The starting design was a 120-residue nanobody (VHH) directed against a thioredoxin from Betaproteobacteria. All structures and all effects on binding described here were computed, and none was measured.

Target sequence: MAIGYKTMPPQPPDYGSGPAVLEFGVDWCSHCRGAQESIGQVLGGVAGLAHYRIEDGPGRPLGRAFKIKRWPTLVFLHDGREVERLVRPVGVEPIREALDKALHPPAADDKAAAAL

Starting nanobody sequence: QVQLQESGGGLVQAGGSLRLSCAASGSISDFKYVGWYRQAPGKEREQVAGIAIVGATRYADSVKGRFTISRDNDTVYLQMNSLKPEDTAVYYCAASDDDGSYSPDEMAYWGQGTQVTVSS

Structure prediction before any mutation:
């Protein structure tokens, strides 16, 4: 069964509010296939989580914007800001830890007034 | 020690066709991914096309519909049709044991390159 990486990527407002996960890959990649059980176990446990599977490769604008080099790469966002990324995660624990950062983002310098 | 060898480059008029071949000193079928890359003077090396061991293919947008990557057991081919002057470059074959990247930085083995020149 195909993983379901989409050639039409999400637009910025789709992942611009609250927690989101952008998963970059291709359906035939053995690393992508091997990671699906762990990804589904963790991300599937959060109802309504914005999780996008985005096909990457030459000429794919979102993968280029996020500088994706290896598949799968999971980019964890909160309010459109990357809080973590995982390249080829193994097992559920790294994914769970990264998801927690998207759900409960740390206080950060992304607010310009706080950067003083 | 895997050695990759390209052939089939040359000079062609715009609108013409060339067929590039890539062979390995061992077996090309031992790799999970084989790609064609090109580098024009002063530009970064870029992927043109790739083929995974399972037969899935990928193309740069600039060559879709004009170029076709294919393989048999021993050889990977790039059929280049409707060539344009902007296709002028050195074309490289590269291979990887990793089907999870197309980036030049991730390729393990490279051929020496073959010049393709498209005159207007």
């Amino acid at each position: 069964m195909a993983i379901g990486y989409k050639t039409m990527p999400p637009q910025p407002p789709d992942y611009g509010s609250g927690p989101a996960v952008l998963e970059f890959g291709v359906d035939w990649c053995s690393h992508c296939r091997g990671a699906q059980e762990s990804i589904g176990q963790v991300l599937g446990g959060v109802a309504g989580l914005a999780h996008y599977r985005i096909e990457d490769g030459p000429g794919r604008p979102l993968g280029r914007a996020f500088k994706i080099k290896r598949w799968p790469t999971l980019v964890f966002l909160h309010d459109g800001r990357e809080v973590e990324r995982l390249v080829r995660p193994v097992g559920v624990e790294p994914i769970r830890e990264a998801l927690d950062k998207a759900l409960h983002p740390p206080a950060a310098d992304d607010k310009a007034a706080a950067a003083l | 020690q895997v050695q990759l060898q390209e052939s089939g480059g040359g000079l062609v008029q715009a609108g013409g066709s060339l067929r590039l071949s890539c062979a390995a000193s061992g077996s090309i079928s031992d790799f999970k991914y084989v790609g064609w890359y090109r580098q024009a003077p002063g530009k970064e090396r870029e992927q043109v096309a790739g083929i995974a061991i399972v037969g899935a293919t990928r193309y740069a947008d600039s060559v879709k519909g004009r170029f076709t990557i294919s393989r048999d057991n021993d050889t990977v081919y790039l059929q280049m049709n409707s060539l344009k002057p902007e296709d002028t470059a050195v074309y490289y074959c590269a291979a990887s044991d990793d089907d999870g990247s197309y980036s030049p930085d991730e390729m393990a083995y490279w051929g020496q390159g073959t010049q393709v020149t498209v005159s207007s």

Residues are numbered sequentially along each chain, not by an antibody scheme. In the starting model, the nanobody's CDR3 spanned several parts of the target. Binder D98 and D99 met the C29–H31 segment, D98 also paired with target R88, and the backbone of binder G100 hydrogen-bonded to target W71 and R88. Binder Y102 rested on target G57, P58 and W71, while binder D105 and E106 formed salt bridges with target K69 and R70, respectively. CDR2 residues A52, A56 and R58 lay against target W28. Each trial mutated the best design so far, termed the template.

## Trial 1: S103F

S103F in CDR3 improved predicted binding. The serine had made no stable contact, whereas the phenylalanine packed against target K69, plausibly covering the aliphatic part of the lysine. Binder K32 also gained a hydrogen bond to target S30, and binder S101 and E106 gained packing against target R70 and K69, respectively. The variant became the template.

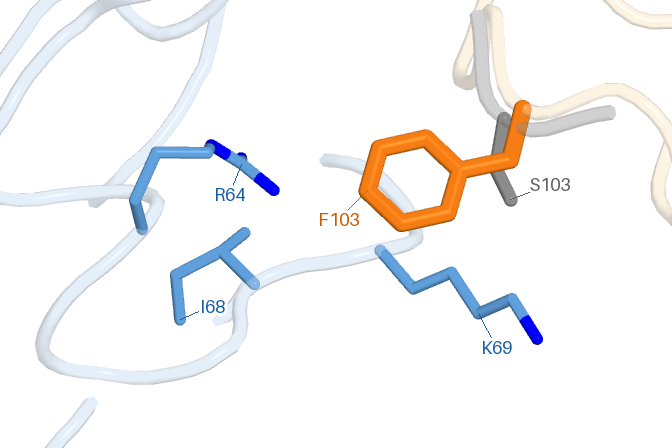
S103F near target R64, I68 and K69, with the old side chain gray, the new one orange and target residues blue. Each close-up shows one of several predicted models, with close polar atoms joined by dashes; the text goes by what most predictions agree on, which may be fewer bonds.

## Trial 2: S101F

Of the template and the S101F variant, the better predicted binder was the template. S101 had hydrogen-bonded to the backbone of target K69 and lain against R70. The phenylalanine only grazed target K69, W71 and R88, apparently giving up a specific polar contact for little packing in return.

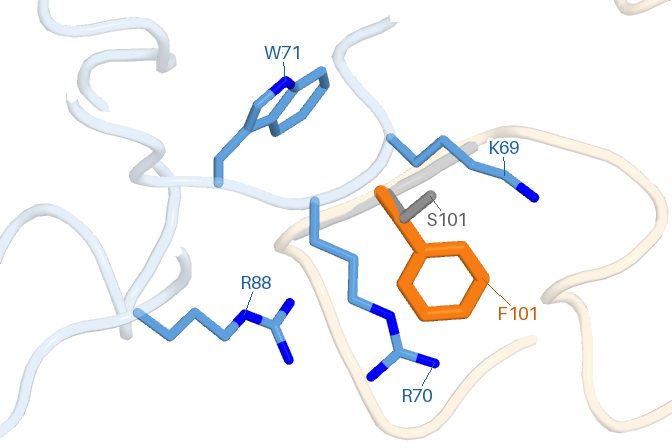
S101F with target K69, R70, W71 and R88.

## Trial 3: A56W and E106K

Much weaker binding was computed for A56W with E106K, and both were discarded. The tryptophan contacted target W28, as the alanine had. At binder position 106, a salt bridge to target R70 gave way to two neighboring positive charges, and packing against target K69 was lost. Repulsion probably contributed, although the two mutations were not separated.

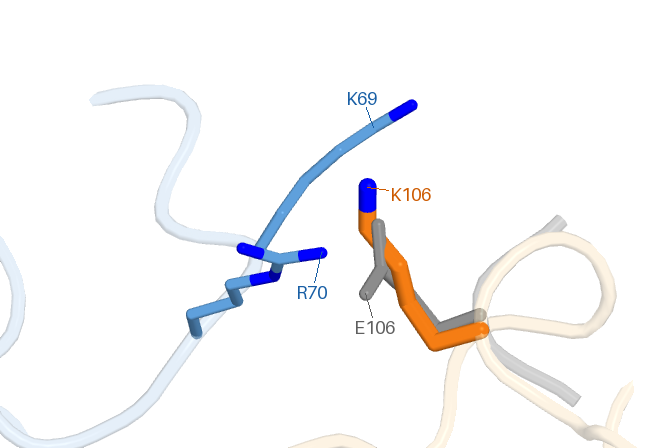
E106K with target K69 and R70.

## Trial 4: D99S

D99S greatly weakened predicted binding. The aspartate had packed against target C29 and S30 and hydrogen-bonded to both the backbone and side chain of S30. Serine bonded only to the backbone of target W28 and S30, and binder K32 lost its bond to S30. Target S30 lies where a helix begins, a setting that often favors a carboxylate, which may explain why a neutral hydroxyl substituted poorly.

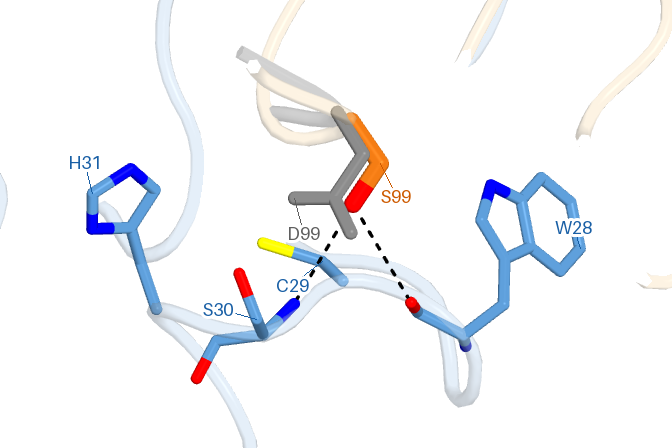
D99S with target W28, C29, S30 and H31.

## Trial 5: R58K and D99W

Between the template and the variant carrying R58K and D99W, the prediction strongly favored the template. The variant could not be placed reliably on the target, so its contacts could not be interpreted. Losing the D99 hydrogen bonds to target S30 was a plausible cause, but R58K may also have contributed.

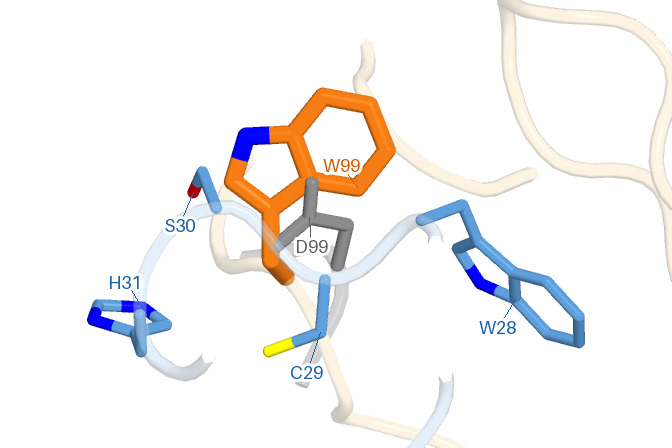
D99W laid onto the template's pose, with target W28, C29, S30 and H31.

## Trial 6: D98E

For D98E, the computed result was weaker binding. Both acids hydrogen-bonded to target H31 and formed a salt bridge with target R88, so the contacts did not explain the loss. The longer, more flexible glutamate may have held the same interactions at greater cost. D98 was retained.

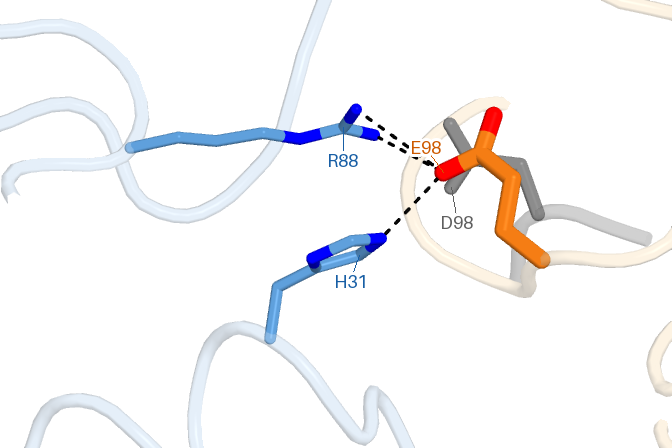
D98E with target H31 and R88.

## Trial 7: R58M

R58M in CDR2 strengthened predicted binding. The arginine had lain against target W28 and P58 and paired with E55, but it also sat near the positive charge of target R60. Methionine gave up the salt bridge, kept the packing and reached target W71. A flexible nonpolar chain appeared to suit this patch of tryptophans and proline, and relief of repulsion may have helped. R58M was carried forward.

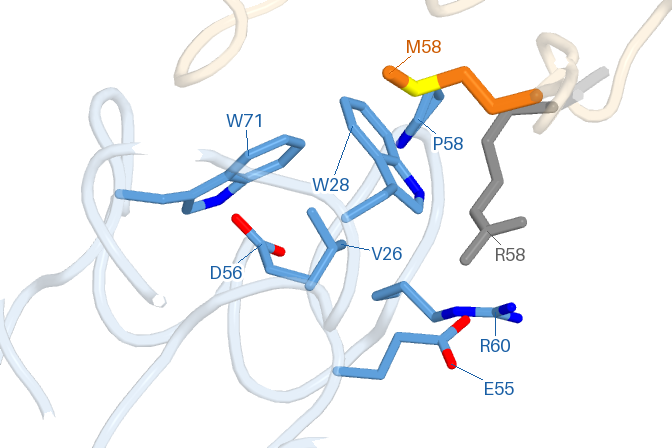
R58M with nearby target residues, including W28, E55, P58, R60 and W71.

## Trial 8: A56L

Of the A56L variant and the template, the template was expected to bind better. Alanine and leucine both rested on target W28, and the larger residue found no additional partner. The contacts offered no clear cause, although room beside the tryptophan may have been limited.

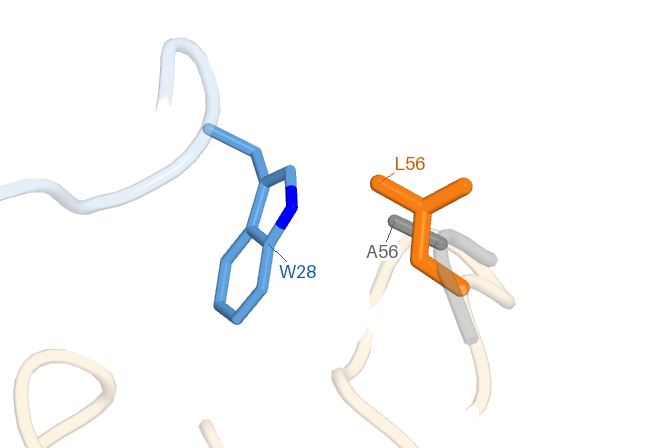
A56L with target W28.

## Trial 9: E106W

Weaker binding was computed for E106W, which was not kept. The tryptophan still lay against target R70 but lacked the glutamate's salt bridge to it and its contact with target K69. Binder D105 also lost its salt bridge to K69. Aromatic bulk seemed a poor replacement for charge pairing on this basic loop.

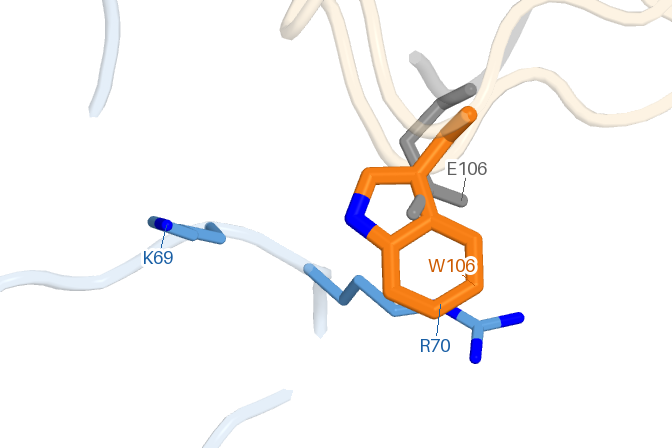
E106W with target K69 and R70.

## Trial 10: D99L and F103M

Together, D99L and F103M sharply reduced predicted binding. Leucine, similar in shape to aspartate but nonpolar, touched only target W28 and lost the hydrogen bonds to target S30. M103 preserved packing against target K69, although binder E106 no longer packed there. The missing polar contacts were the likelier cause, but neither mutation was tested alone.

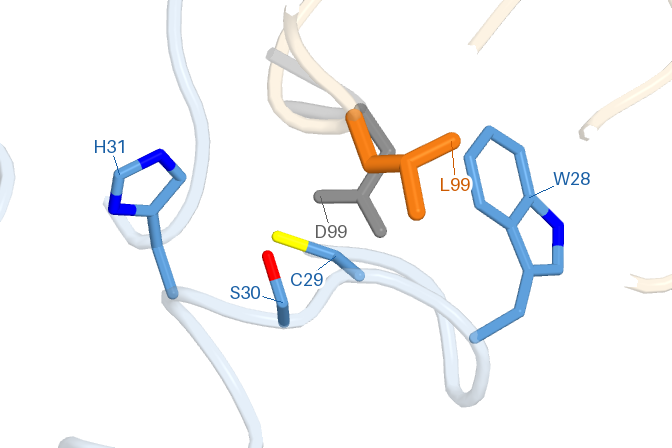
D99L with target W28, C29, S30 and H31.

## Trial 11: Y59P and D98N

Of the template and the variant with Y59P and D98N, the better predicted binder was the variant. In CDR2, Y59 had only brushed target P58, and the proline made no persistent contact. N98 kept the hydrogen bond to target H31 and replaced the salt bridge to target R88 with a hydrogen bond, suggesting that a charge was dispensable there. The contacts did not account for the gain, which could not be assigned to either mutation. Both entered the template.

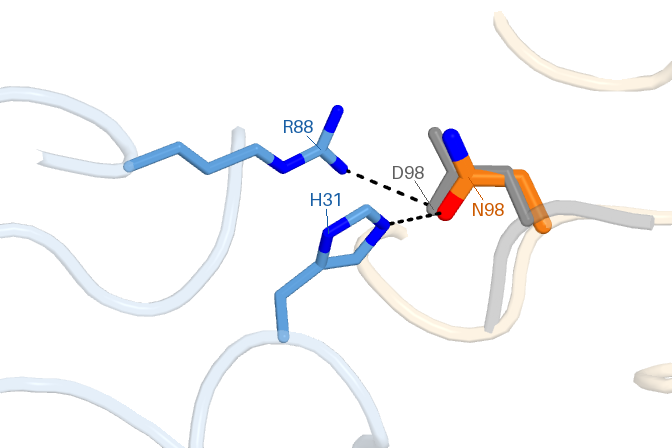
D98N with target H31 and R88.

## Trial 12: D99S and F103H

For D99S with F103H, computed binding was far weaker. S99 kept a hydrogen bond to the backbone of target S30 but not to its side chain, and binder N98 lost its bonds to target H31 and R88. H103 stayed against target K69 and added a bond to the I68 backbone. This and new packing elsewhere did not compensate, consistent with the result for D99S alone.

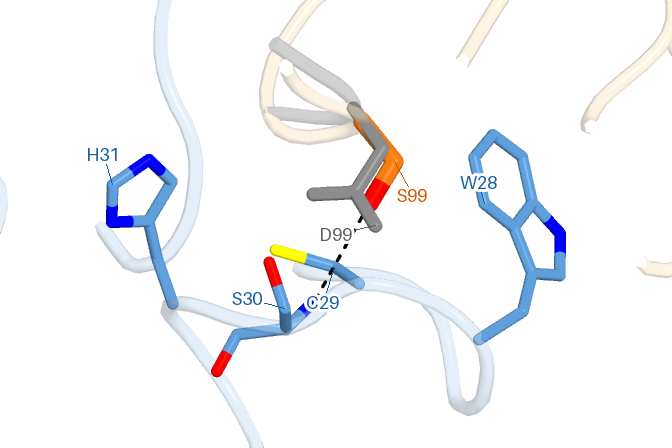
D99S beside target W28, C29, S30 and H31.

## Trial 13: G100S and F103S

G100S with F103S greatly weakened modelled binding. S100 kept the backbone bonds to target W71 and R88 and added contacts with target H31, but binder N98 lost its bonds to H31 and R88, possibly displaced by the new side chain. S103 scarcely reached target K69, undoing an earlier favorable change. Either mutation could have contributed, and contacts gained elsewhere, including a salt bridge from binder E106 to target R88, did not offset the loss.

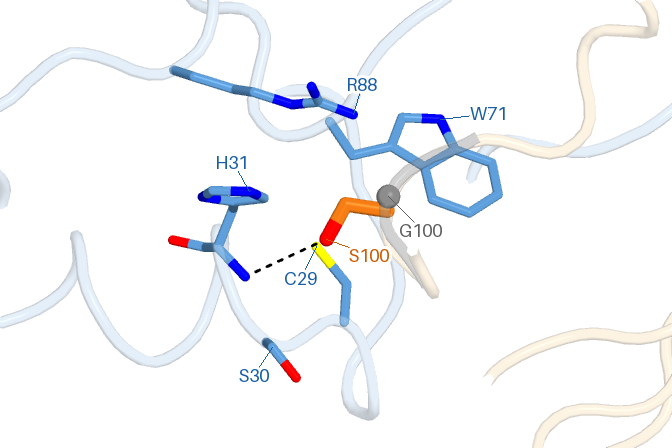
G100S with target C29, S30, H31, W71 and R88.

## Trial 14: D99K and F103Y

Compared with the variant carrying D99K and F103Y, the template was by far the better predicted binder. No dependable binding geometry emerged for the variant. A long, positive side chain would plausibly be ill suited to the aspartate's site at target S30, but the tyrosine's share of the effect remained unknown.

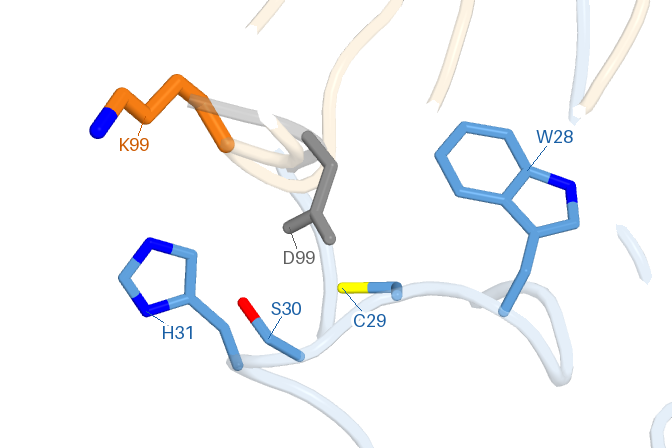
D99K with target W28, C29, S30 and H31.

## Trial 15: S101T

The calculation for S101T gave weaker binding. Threonine preserved the hydrogen bond to the backbone of target K69, but neither it nor binder E106 packed against target R70 any longer. With S101F, this suggested a closely fitted position where even an added methyl group was unfavorable.

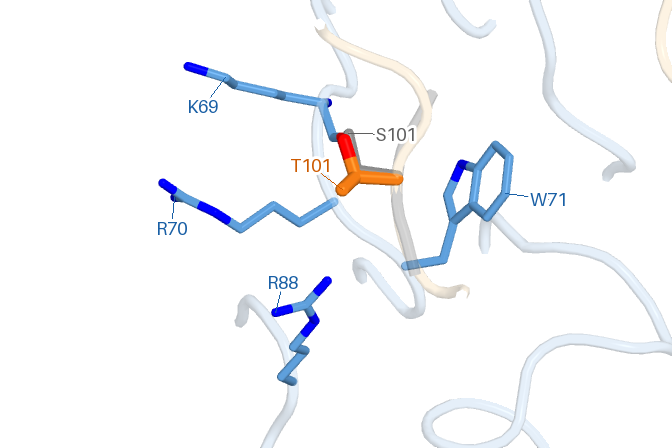
S101T with target K69, R70, W71 and R88.

## Trial 16: D30R

D30R in CDR1 had essentially no effect on predicted binding. Neither residue made lasting contact with the target, which probably explained why a charge reversal was tolerated. Binder N98 lost its hydrogen bond to target R88 without evident cost. The template was left unchanged.

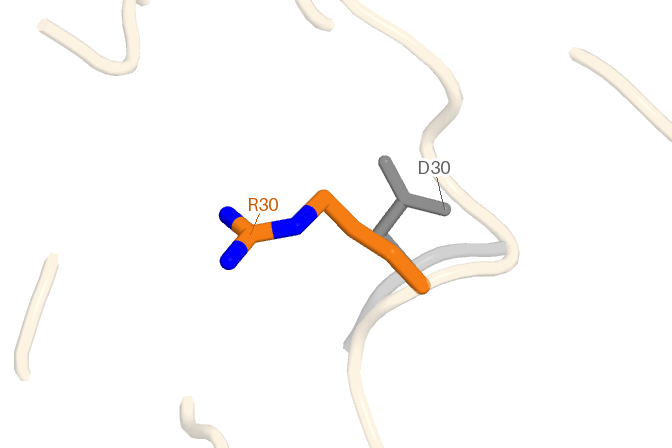
D30R, with no target residue close enough to be drawn.

## Trial 17: E106S

Of the template and the E106S variant, the template was predicted to bind more tightly. In this template, the glutamate packed against and formed salt bridges with both target K69 and R70, whereas serine held on to neither. As with lysine and tryptophan at this position, the loss pointed to a preference for an acid able to reach the basic loop.

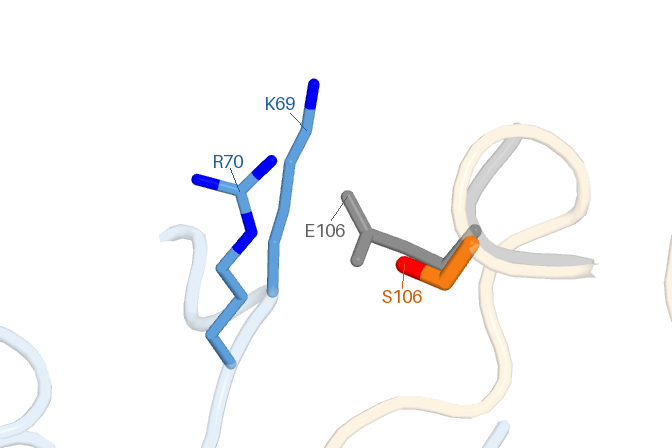
E106S with target K69 and R70.

## Final design and target preferences

The best design carried S103F, R58M, Y59P and D98N. It was predicted to bind far better than the starting nanobody, and its interface was modelled with confidence.

Final sequence: QVQLQESGGGLVQAGGSLRLSCAASGSISDFKYVGWYRQAPGKEREQVAGIAIVGATMPADSVKGRFTISRDNDTVYLQMNSLKPEDTAVYYCAASDNDGSYFPDEMAYWGQGTQVTVSS

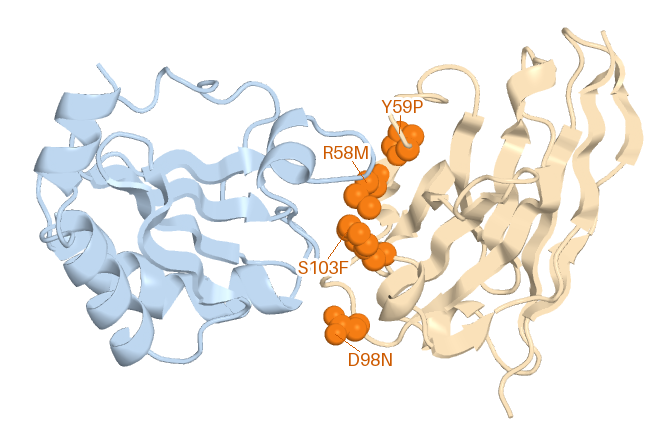
The final complex, with the target pale blue, the binder pale orange and side chains that differ from the start as orange spheres.

The predictions favored a closely fitted, polar CDR3 core. Aspartate at binder position 99, bonded to target S30, was the strongest preference: every variant lacking it fared far worse, although only serine was tested alone. Position 98 accepted a short hydrogen-bonding residue, aspartate or asparagine, facing target H31 and R88. Serine was preferred at 101, and glycine at 100 remained the safer choice, though it was replaced only in a double mutant. Binder Y102 and D105 also carried interface contacts but were never varied.

Around this core, the predictions favored glutamate at 106 opposite target K69 and R70, phenylalanine at 103 against K69, methionine at 58 on target W28, P58 and W71, and a small alanine at 56. They argued against removing the acid at 99 or 106, placing positive charge near target R60 or R70, and enlarging the side chains at 56, 98 or 101.